Mutating an antibody against L-rhamnose mutarotase

The target is L-rhamnose mutarotase from Sphingomonadaceae, its residues written without a prefix: MTNSKRLCLALDLRDDAAAIAEYDRIHAAGAVPAPVNANLRSAGIIDMEIWRVANRLVMICEVTETFDGFGQADHSNAEIRAWDVLTSSLQSPIDGADAVGWAEMRRVYNLADQA

The starting antibody Fv has heavy (H:) and light (L:) chains, each numbered sequentially: VH: QVQLKQSGPGLVQPSQSLSITCTVSGFKLKYYAVHWVRQSPGKGLEWLGVIYIKGKKDYNTPFTSRLSINKDNSKSQVFFKMNSLQSNDTAIYYCARALYRQDWLIAYWGQGTLVTVSA VL: DILLTQSPVILSVSPGERVSFSCRASQSLGIFFHWYQQRTNGSPRLLIKYISNSVDGIPSRFSGSGSGTDFTLSINSVESEDIADYYCQQDYKLPFTFGAGTKLELK

None of these binders has been made or tested, so every structure and binding effect is a computed prediction.

True or false: with L:Phe32Gln, the binder no longer binds as well as the starting design, our reference. Prediction: true, it binds far less well. In CDR-L1, phenylalanine lies against Ala78, Arg81 and Ala82 on a target helix. With glutamine, no reliable complex emerges, suggesting that this patch favors a nonpolar side chain.

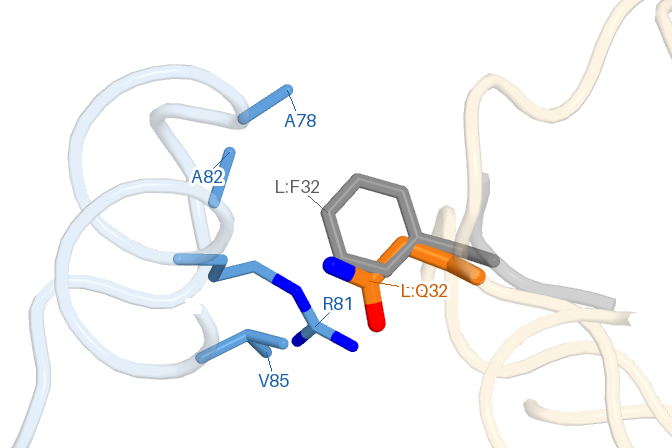
L:Phe32Gln beside Ala78, Arg81 and Ala82, with the old side chain gray, the new one orange and target residues blue. Dashes in these pictures mark polar contacts in a single prediction; the text counts only contacts that most of the models share.

Say we engineer H:Lys56Val + H:Trp104Tyr + L:Tyr50Ile into the binder. Gain, loss, or no real change? Prediction: a large loss. H:Lys56 in CDR-H2 only grazes Gln72, but H:Trp104 in CDR-H3 packs against His75 and Arg81, hydrogen-bonding to the former, and L:Tyr50 in CDR-L2 covers Val85. The mutant's placement is uncertain, and no single mutation can be blamed.

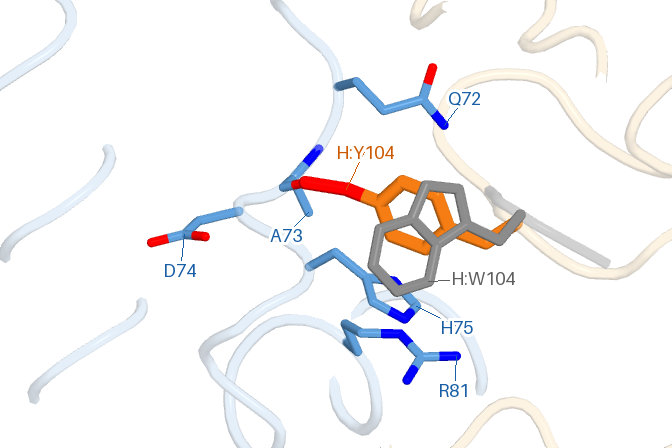
H:Trp104Tyr near Gln72, His75 and Arg81.

Does H:Tyr31Arg + H:Trp104Thr + L:Tyr50Met cost us anything? Prediction: yes, much binding is lost. The rings resting on Asp98 (from CDR-H1), His75, Arg81 and Val85 all disappear, and no dependable pose remains. Arginine could in principle pair with Asp98, but the combined loss of aromatic surface may outweigh that.

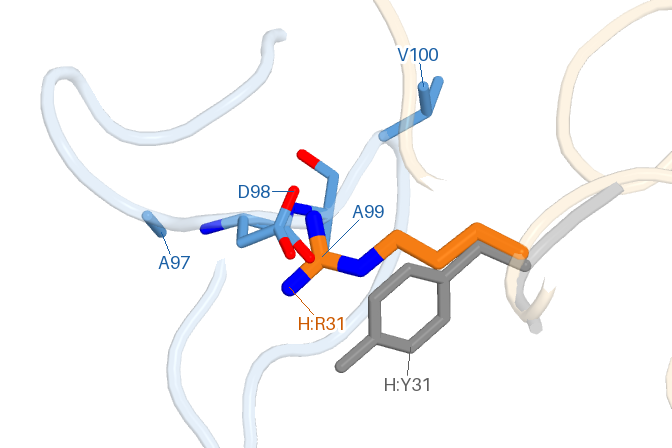
H:Tyr31Arg laid onto the earlier design's pose, near Asp98, Ala99 and Val100.

How does H:Asp103Glu alter recognition of the target? Prediction: recognition improves. This CDR-H3 residue gives up a salt bridge with Arg81 and, one methylene longer, packs against His75. H:Tyr31 gains Val100 and H:Gln102 gains Val85, while H:Tyr52 leaves Gln72 and H:Tyr100 leaves Ser88. The extra reach may let the loop settle better. This mutant becomes the reference.

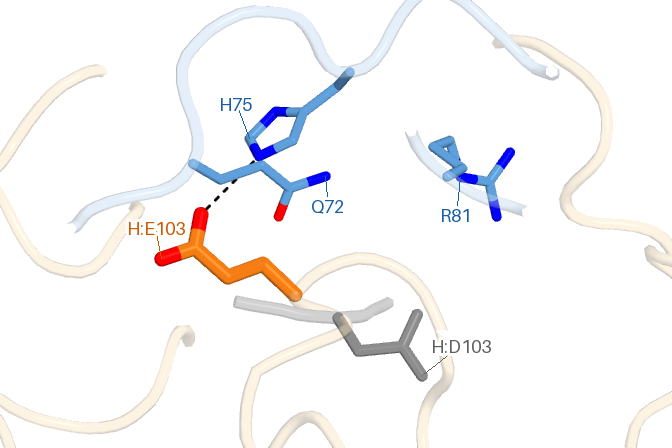
H:Asp103Glu with Gln72, His75 and Arg81.

With L:Phe32Glu, does the binder become less sticky toward the target? Prediction: yes, far less sticky. Glutamate might seem a partner for Arg81, but the ring it replaces also covers Ala78 and Ala82, and no convincing complex forms. As with glutamine, a polar group probably suits those methyl groups poorly.

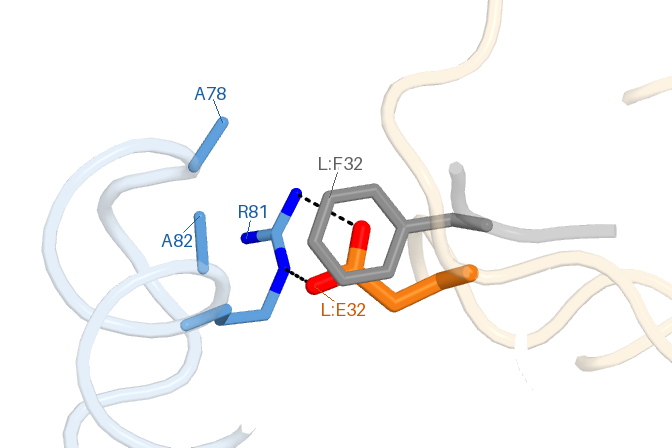
L:Phe32Glu facing Ala78, Arg81 and Ala82.

Does H:Tyr31Leu + H:Tyr100Ser + H:Trp104Asp + L:Tyr50Ala strengthen or weaken the complex? Prediction: it weakens it greatly. H:Leu31 loses a hydrogen bond to the Asp98 backbone, and H:Ser100 in CDR-H3 loses those to the Val100 and Gly101 backbone. H:Asp104 meets Ala73 instead of His75 and Arg81, and L:Ala50 hardly reaches Val85. The binder shifts, plausibly because four rings have given way to smaller groups.

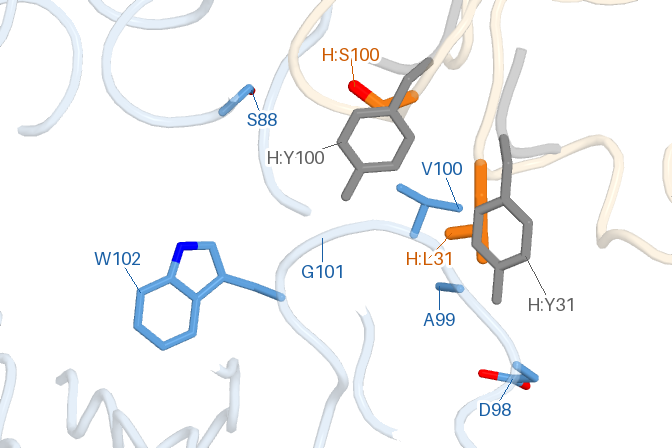
H:Tyr100Ser and H:Tyr31Leu around Asp98, Ala99, Val100 and Gly101.

True or false: with H:Lys28Pro + H:Tyr31Asn + H:Trp104His, the binder falls behind the reference. Prediction: false, it binds better. Proline in CDR-H1 gives up a salt bridge with Asp98, and asparagine keeps the Val100 contact but not the backbone hydrogen bond. Histidine preserves a flat ring against His75 and Arg81, now hydrogen-bonding to Arg81, and H:Arg101 gains Gly101. The credit cannot be divided, and all three carry into the new reference.

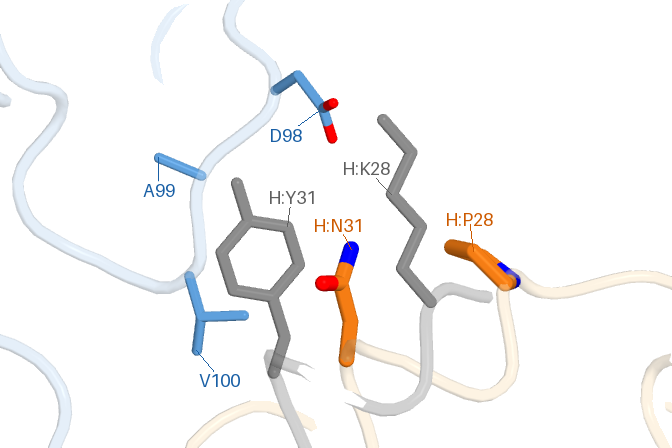
H:Tyr31Asn and H:Lys28Pro near Asp98, Ala99 and Val100.

Say we introduce H:Tyr52Trp + H:Lys56Arg + L:Phe32Leu + L:Tyr50Ser. Gain, loss, or no real change? Prediction: no real change. In CDR-H2, tryptophan keeps a ring on His75 and arginine adds a hydrogen bond to the Ala73 backbone. Leucine still covers Ala78 and Arg81 but misses Ala82, and serine only brushes Val85. Gains and losses may cancel, and the reference stays.

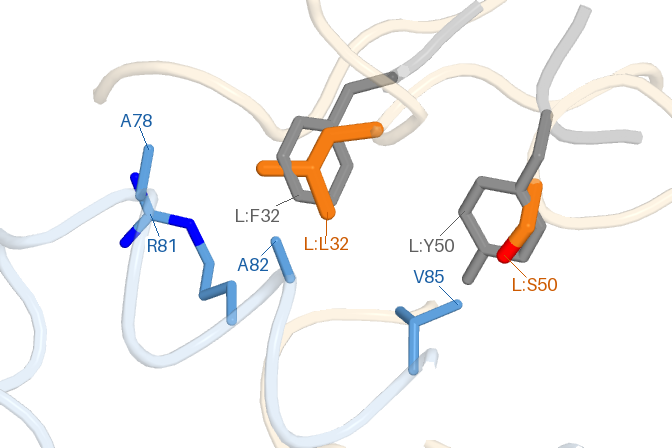
L:Phe32Leu and L:Tyr50Ser along Ala78, Arg81, Ala82 and Val85.

Does H:Pro28Lys + H:His104Trp + L:Gly30Glu cost us anything? Prediction: yes, binding is weaker. Lysine restores the Asp98 salt bridge, while tryptophan keeps the His75 and Arg81 packing but loses histidine's hydrogen bond. The new CDR-L1 glutamate just skims Ala78. With contacts also gained elsewhere, the decline has no clear explanation.

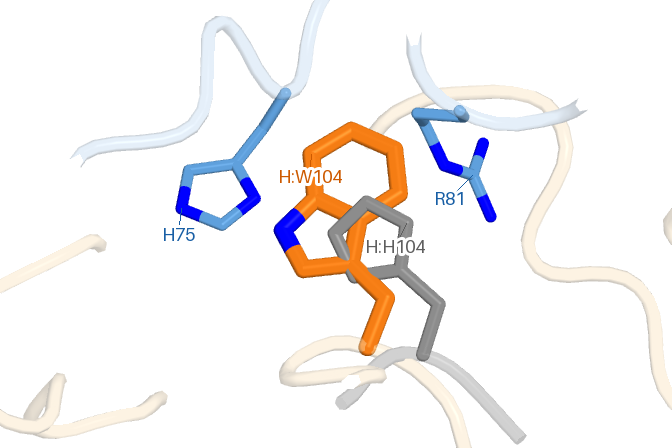
H:His104Trp against His75 and Arg81.

How does H:Ile53Ser alter recognition? Prediction: recognition worsens. This CDR-H2 isoleucine makes only a glancing contact with Val100, and serine an equally faint one with Gln72. The contacts explain little, though the branched side chain may help shape its own loop.

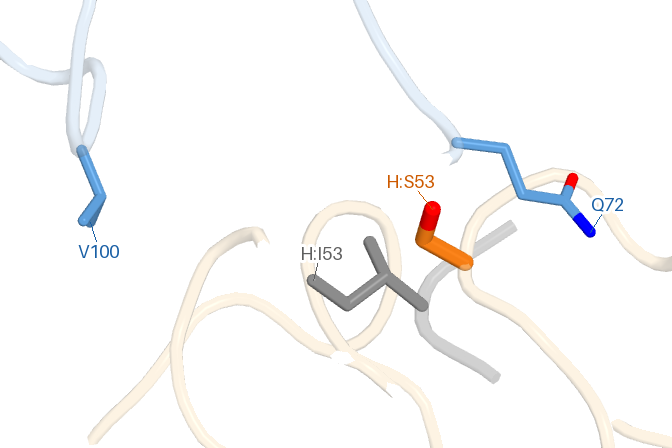
H:Ile53Ser with Gln72 and Val100.

With H:Tyr52Phe + H:Arg101Glu + L:Ile31Leu + L:Tyr50Arg, does the binder become less sticky? Prediction: yes, much less. In the reference, H:Arg101 in CDR-H3 contacts Ser88 and Gly101 and hydrogen-bonds to Gln91, while H:Tyr52 meets His75, L:Ile31 in CDR-L1 covers Ala82 and Val85, and L:Tyr50 shares Val85. The mutant cannot be placed reliably. Reversing one charge and adding another beside a valine are plausible causes.

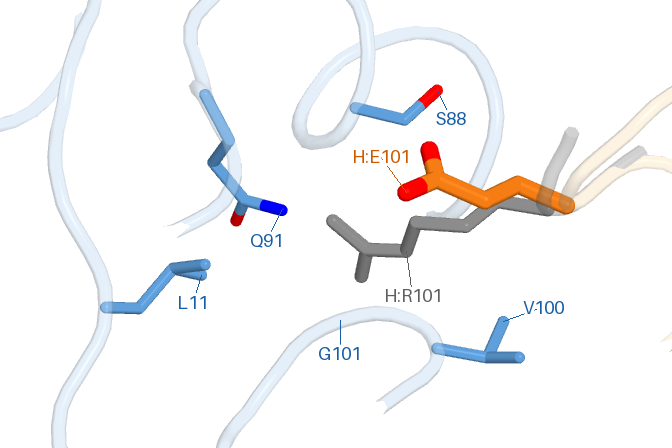
H:Arg101Glu near Ser88, Gln91, Val100 and Gly101.

Does L:Phe96Leu strengthen or weaken the complex? Prediction: it does neither. Both side chains at this CDR-L3 position lack lasting contact with the target, although H:Glu103 picks up packing against His75. The reference is unchanged.

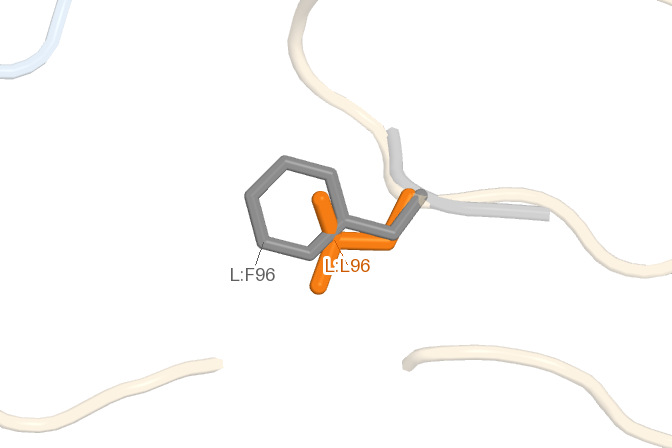
L:Phe96Leu, with no target residue close enough to draw.

True or false: with H:Tyr52Asn + H:Tyr100Trp + L:Phe32Leu, the binder no longer matches the reference. Prediction: true, it binds far less well, with no trustworthy pose. Leucine was tolerated in an earlier combination, so suspicion falls on removing the ring from His75, or on crowding Val100 and Gly101 with a tryptophan that may miss tyrosine's backbone hydrogen bond.

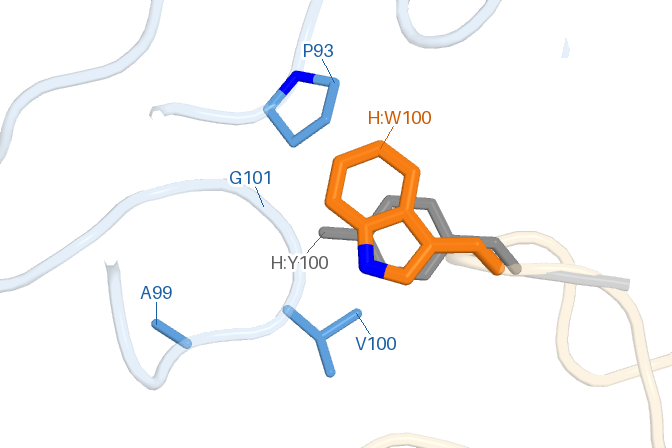
H:Tyr100Trp beside Ala99, Val100 and Gly101.

Say we combine H:Pro28Lys + H:His104Trp + L:Gly30Glu + L:Phe96Leu. Gain, loss, or no real change? Prediction: a gain. Lysine again pairs with Asp98, tryptophan covers His75 and Arg81, and glutamate skims Ala78. H:Tyr32 gains Val100 and H:Ile53 gains Gly71 and Gln72, while H:Lys30 loses its salt bridge with Asp98 and H:Tyr100 and H:Arg101 lose hydrogen bonds to Gly101 and Gln91.

The first three mutations hurt without L:Phe96Leu, which alone was neutral. Since leucine makes no steady target contact, it may act indirectly, by adjusting how the loops sit. All four enter the new reference.

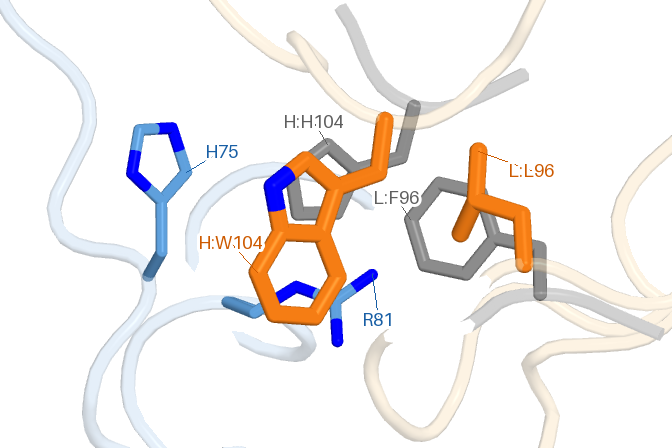
H:His104Trp and L:Phe96Leu, shown with His75 and Arg81.

Does H:Glu103Asn + L:Ile31Leu + L:Tyr50Leu + L:Asp91Glu cost us anything? Prediction: yes, a great deal, and the pose becomes uncertain. H:Glu103 hydrogen-bonds to Gln72 and His75 in the reference, which the shorter asparagine may not manage. Lengthening L:Asp91 in CDR-L3 could misalign its salt bridge with Arg81, and both light-chain residues covering Val85 change shape too.

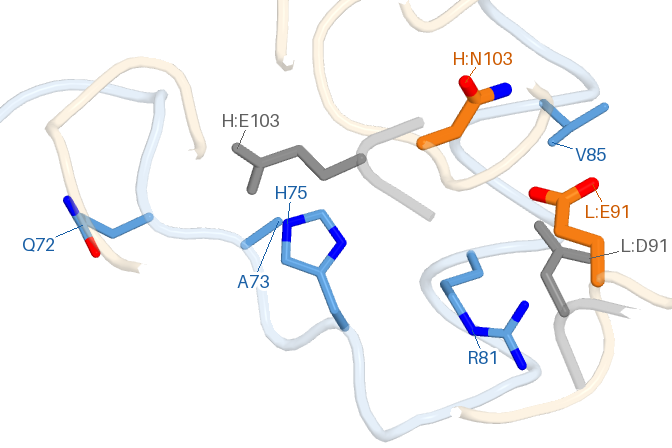
H:Glu103Asn and L:Asp91Glu around Gln72, His75 and Arg81.

How does H:Arg101Tyr + L:Ile31Glu + L:Tyr50Asn alter recognition? Prediction: recognition worsens sharply. H:Arg101 now hydrogen-bonds to the backbone of Phe70, Gly71 and Gln72 and forms a salt bridge with Asp84. Tyrosine packs against Phe70 and Trp102 and makes a backbone hydrogen bond to Gln72, but cannot supply the charge. The light-chain replacements both touch Val85, probably a poor partner for polar groups, and the Ala82 contact at L:31 is lost.

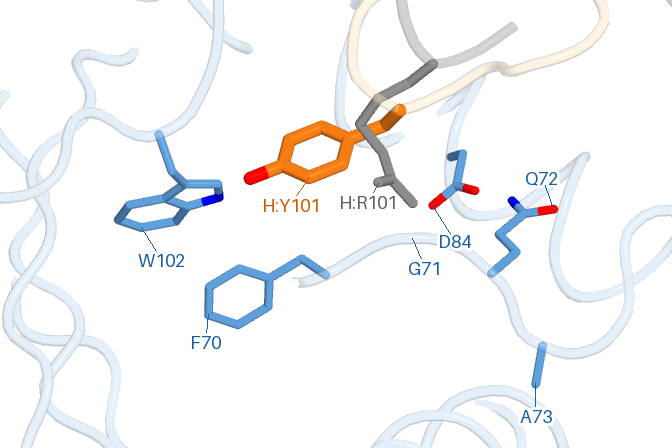
H:Arg101Tyr among Phe70, Gly71, Gln72, Asp84 and Trp102.

With H:Lys28Gly + H:Tyr52Arg + L:Phe32Tyr + L:Tyr92Arg, does the binder become less sticky? Prediction: yes, far less. H:Arg52 trades His75 packing for an Asp74 salt bridge and hydrogen bonds to the Gln72 and Ala73 backbone, while L:Tyr32 hydrogen-bonds to the Ala78 and Ala82 backbone. However, glycine drops the Asp98 salt bridge, CDR-L3 loses a backbone hydrogen bond to Arg81, and H:Glu103 leaves His75 as the binder shifts. The new polar contacts apparently cannot compensate.

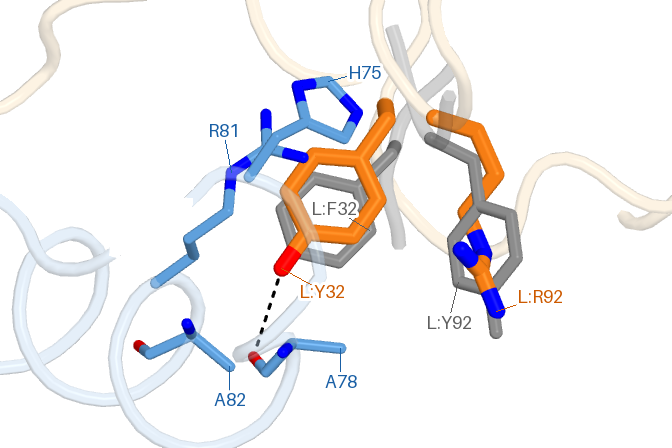
L:Phe32Tyr and L:Tyr92Arg near His75, Ala78, Arg81 and Ala82.

The best design overall differs from the start by H:Tyr31Asn + H:Asp103Glu + L:Gly30Glu + L:Phe96Leu, with H:Lys28 and H:Trp104 restored. It has a confidently modelled interface and is predicted to bind far better than the start: VH: QVQLKQSGPGLVQPSQSLSITCTVSGFKLKNYAVHWVRQSPGKGLEWLGVIYIKGKKDYNTPFTSRLSINKDNSKSQVFFKMNSLQSNDTAIYYCARALYRQEWLIAYWGQGTLVTVSA VL: DILLTQSPVILSVSPGERVSFSCRASQSLEIFFHWYQQRTNGSPRLLIKYISNSVDGIPSRFSGSGSGTDFTLSINSVESEDIADYYCQQDYKLPLTFGAGTKLELK

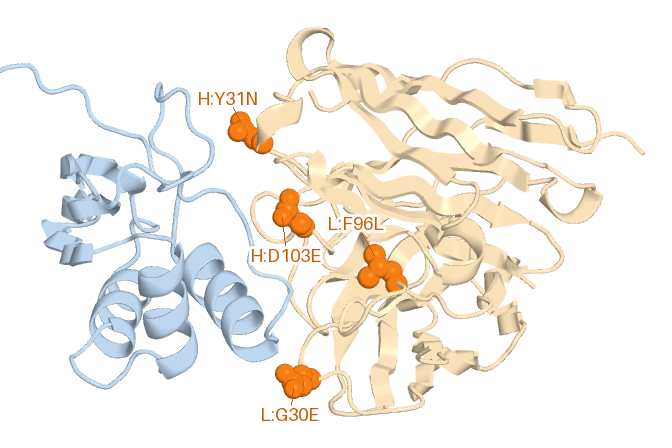
The final complex, with the target pale blue, the binder pale orange and side chains that differ from the start as orange spheres.

For this target, the predictions favor nonpolar cover over the helix bearing Ala78, Ala82 and Val85, supplied by L:Phe32, L:Ile31 and L:Tyr50. They favor rings beside His75: tyrosine or tryptophan at H:52, and tryptophan or histidine at H:104, which also meets Arg81. Glutamate is preferred to aspartate at H:103, and isoleucine to serine at H:53. The best model also sets H:Tyr32 and H:Tyr100 on Val100, and pairs H:Arg101 with Asp84, L:Asp91 with Arg81, H:Lys54 with Asp68 and H:Lys28 with Asp98, although one improved mutant lacks H:Lys28.

The clearest things to avoid are glutamine or glutamate at L:32 and serine at H:53, each predicted to weaken binding on its own. Removing several rings at once, or replacing H:Arg101, also fares badly, though that evidence comes only from combined mutations.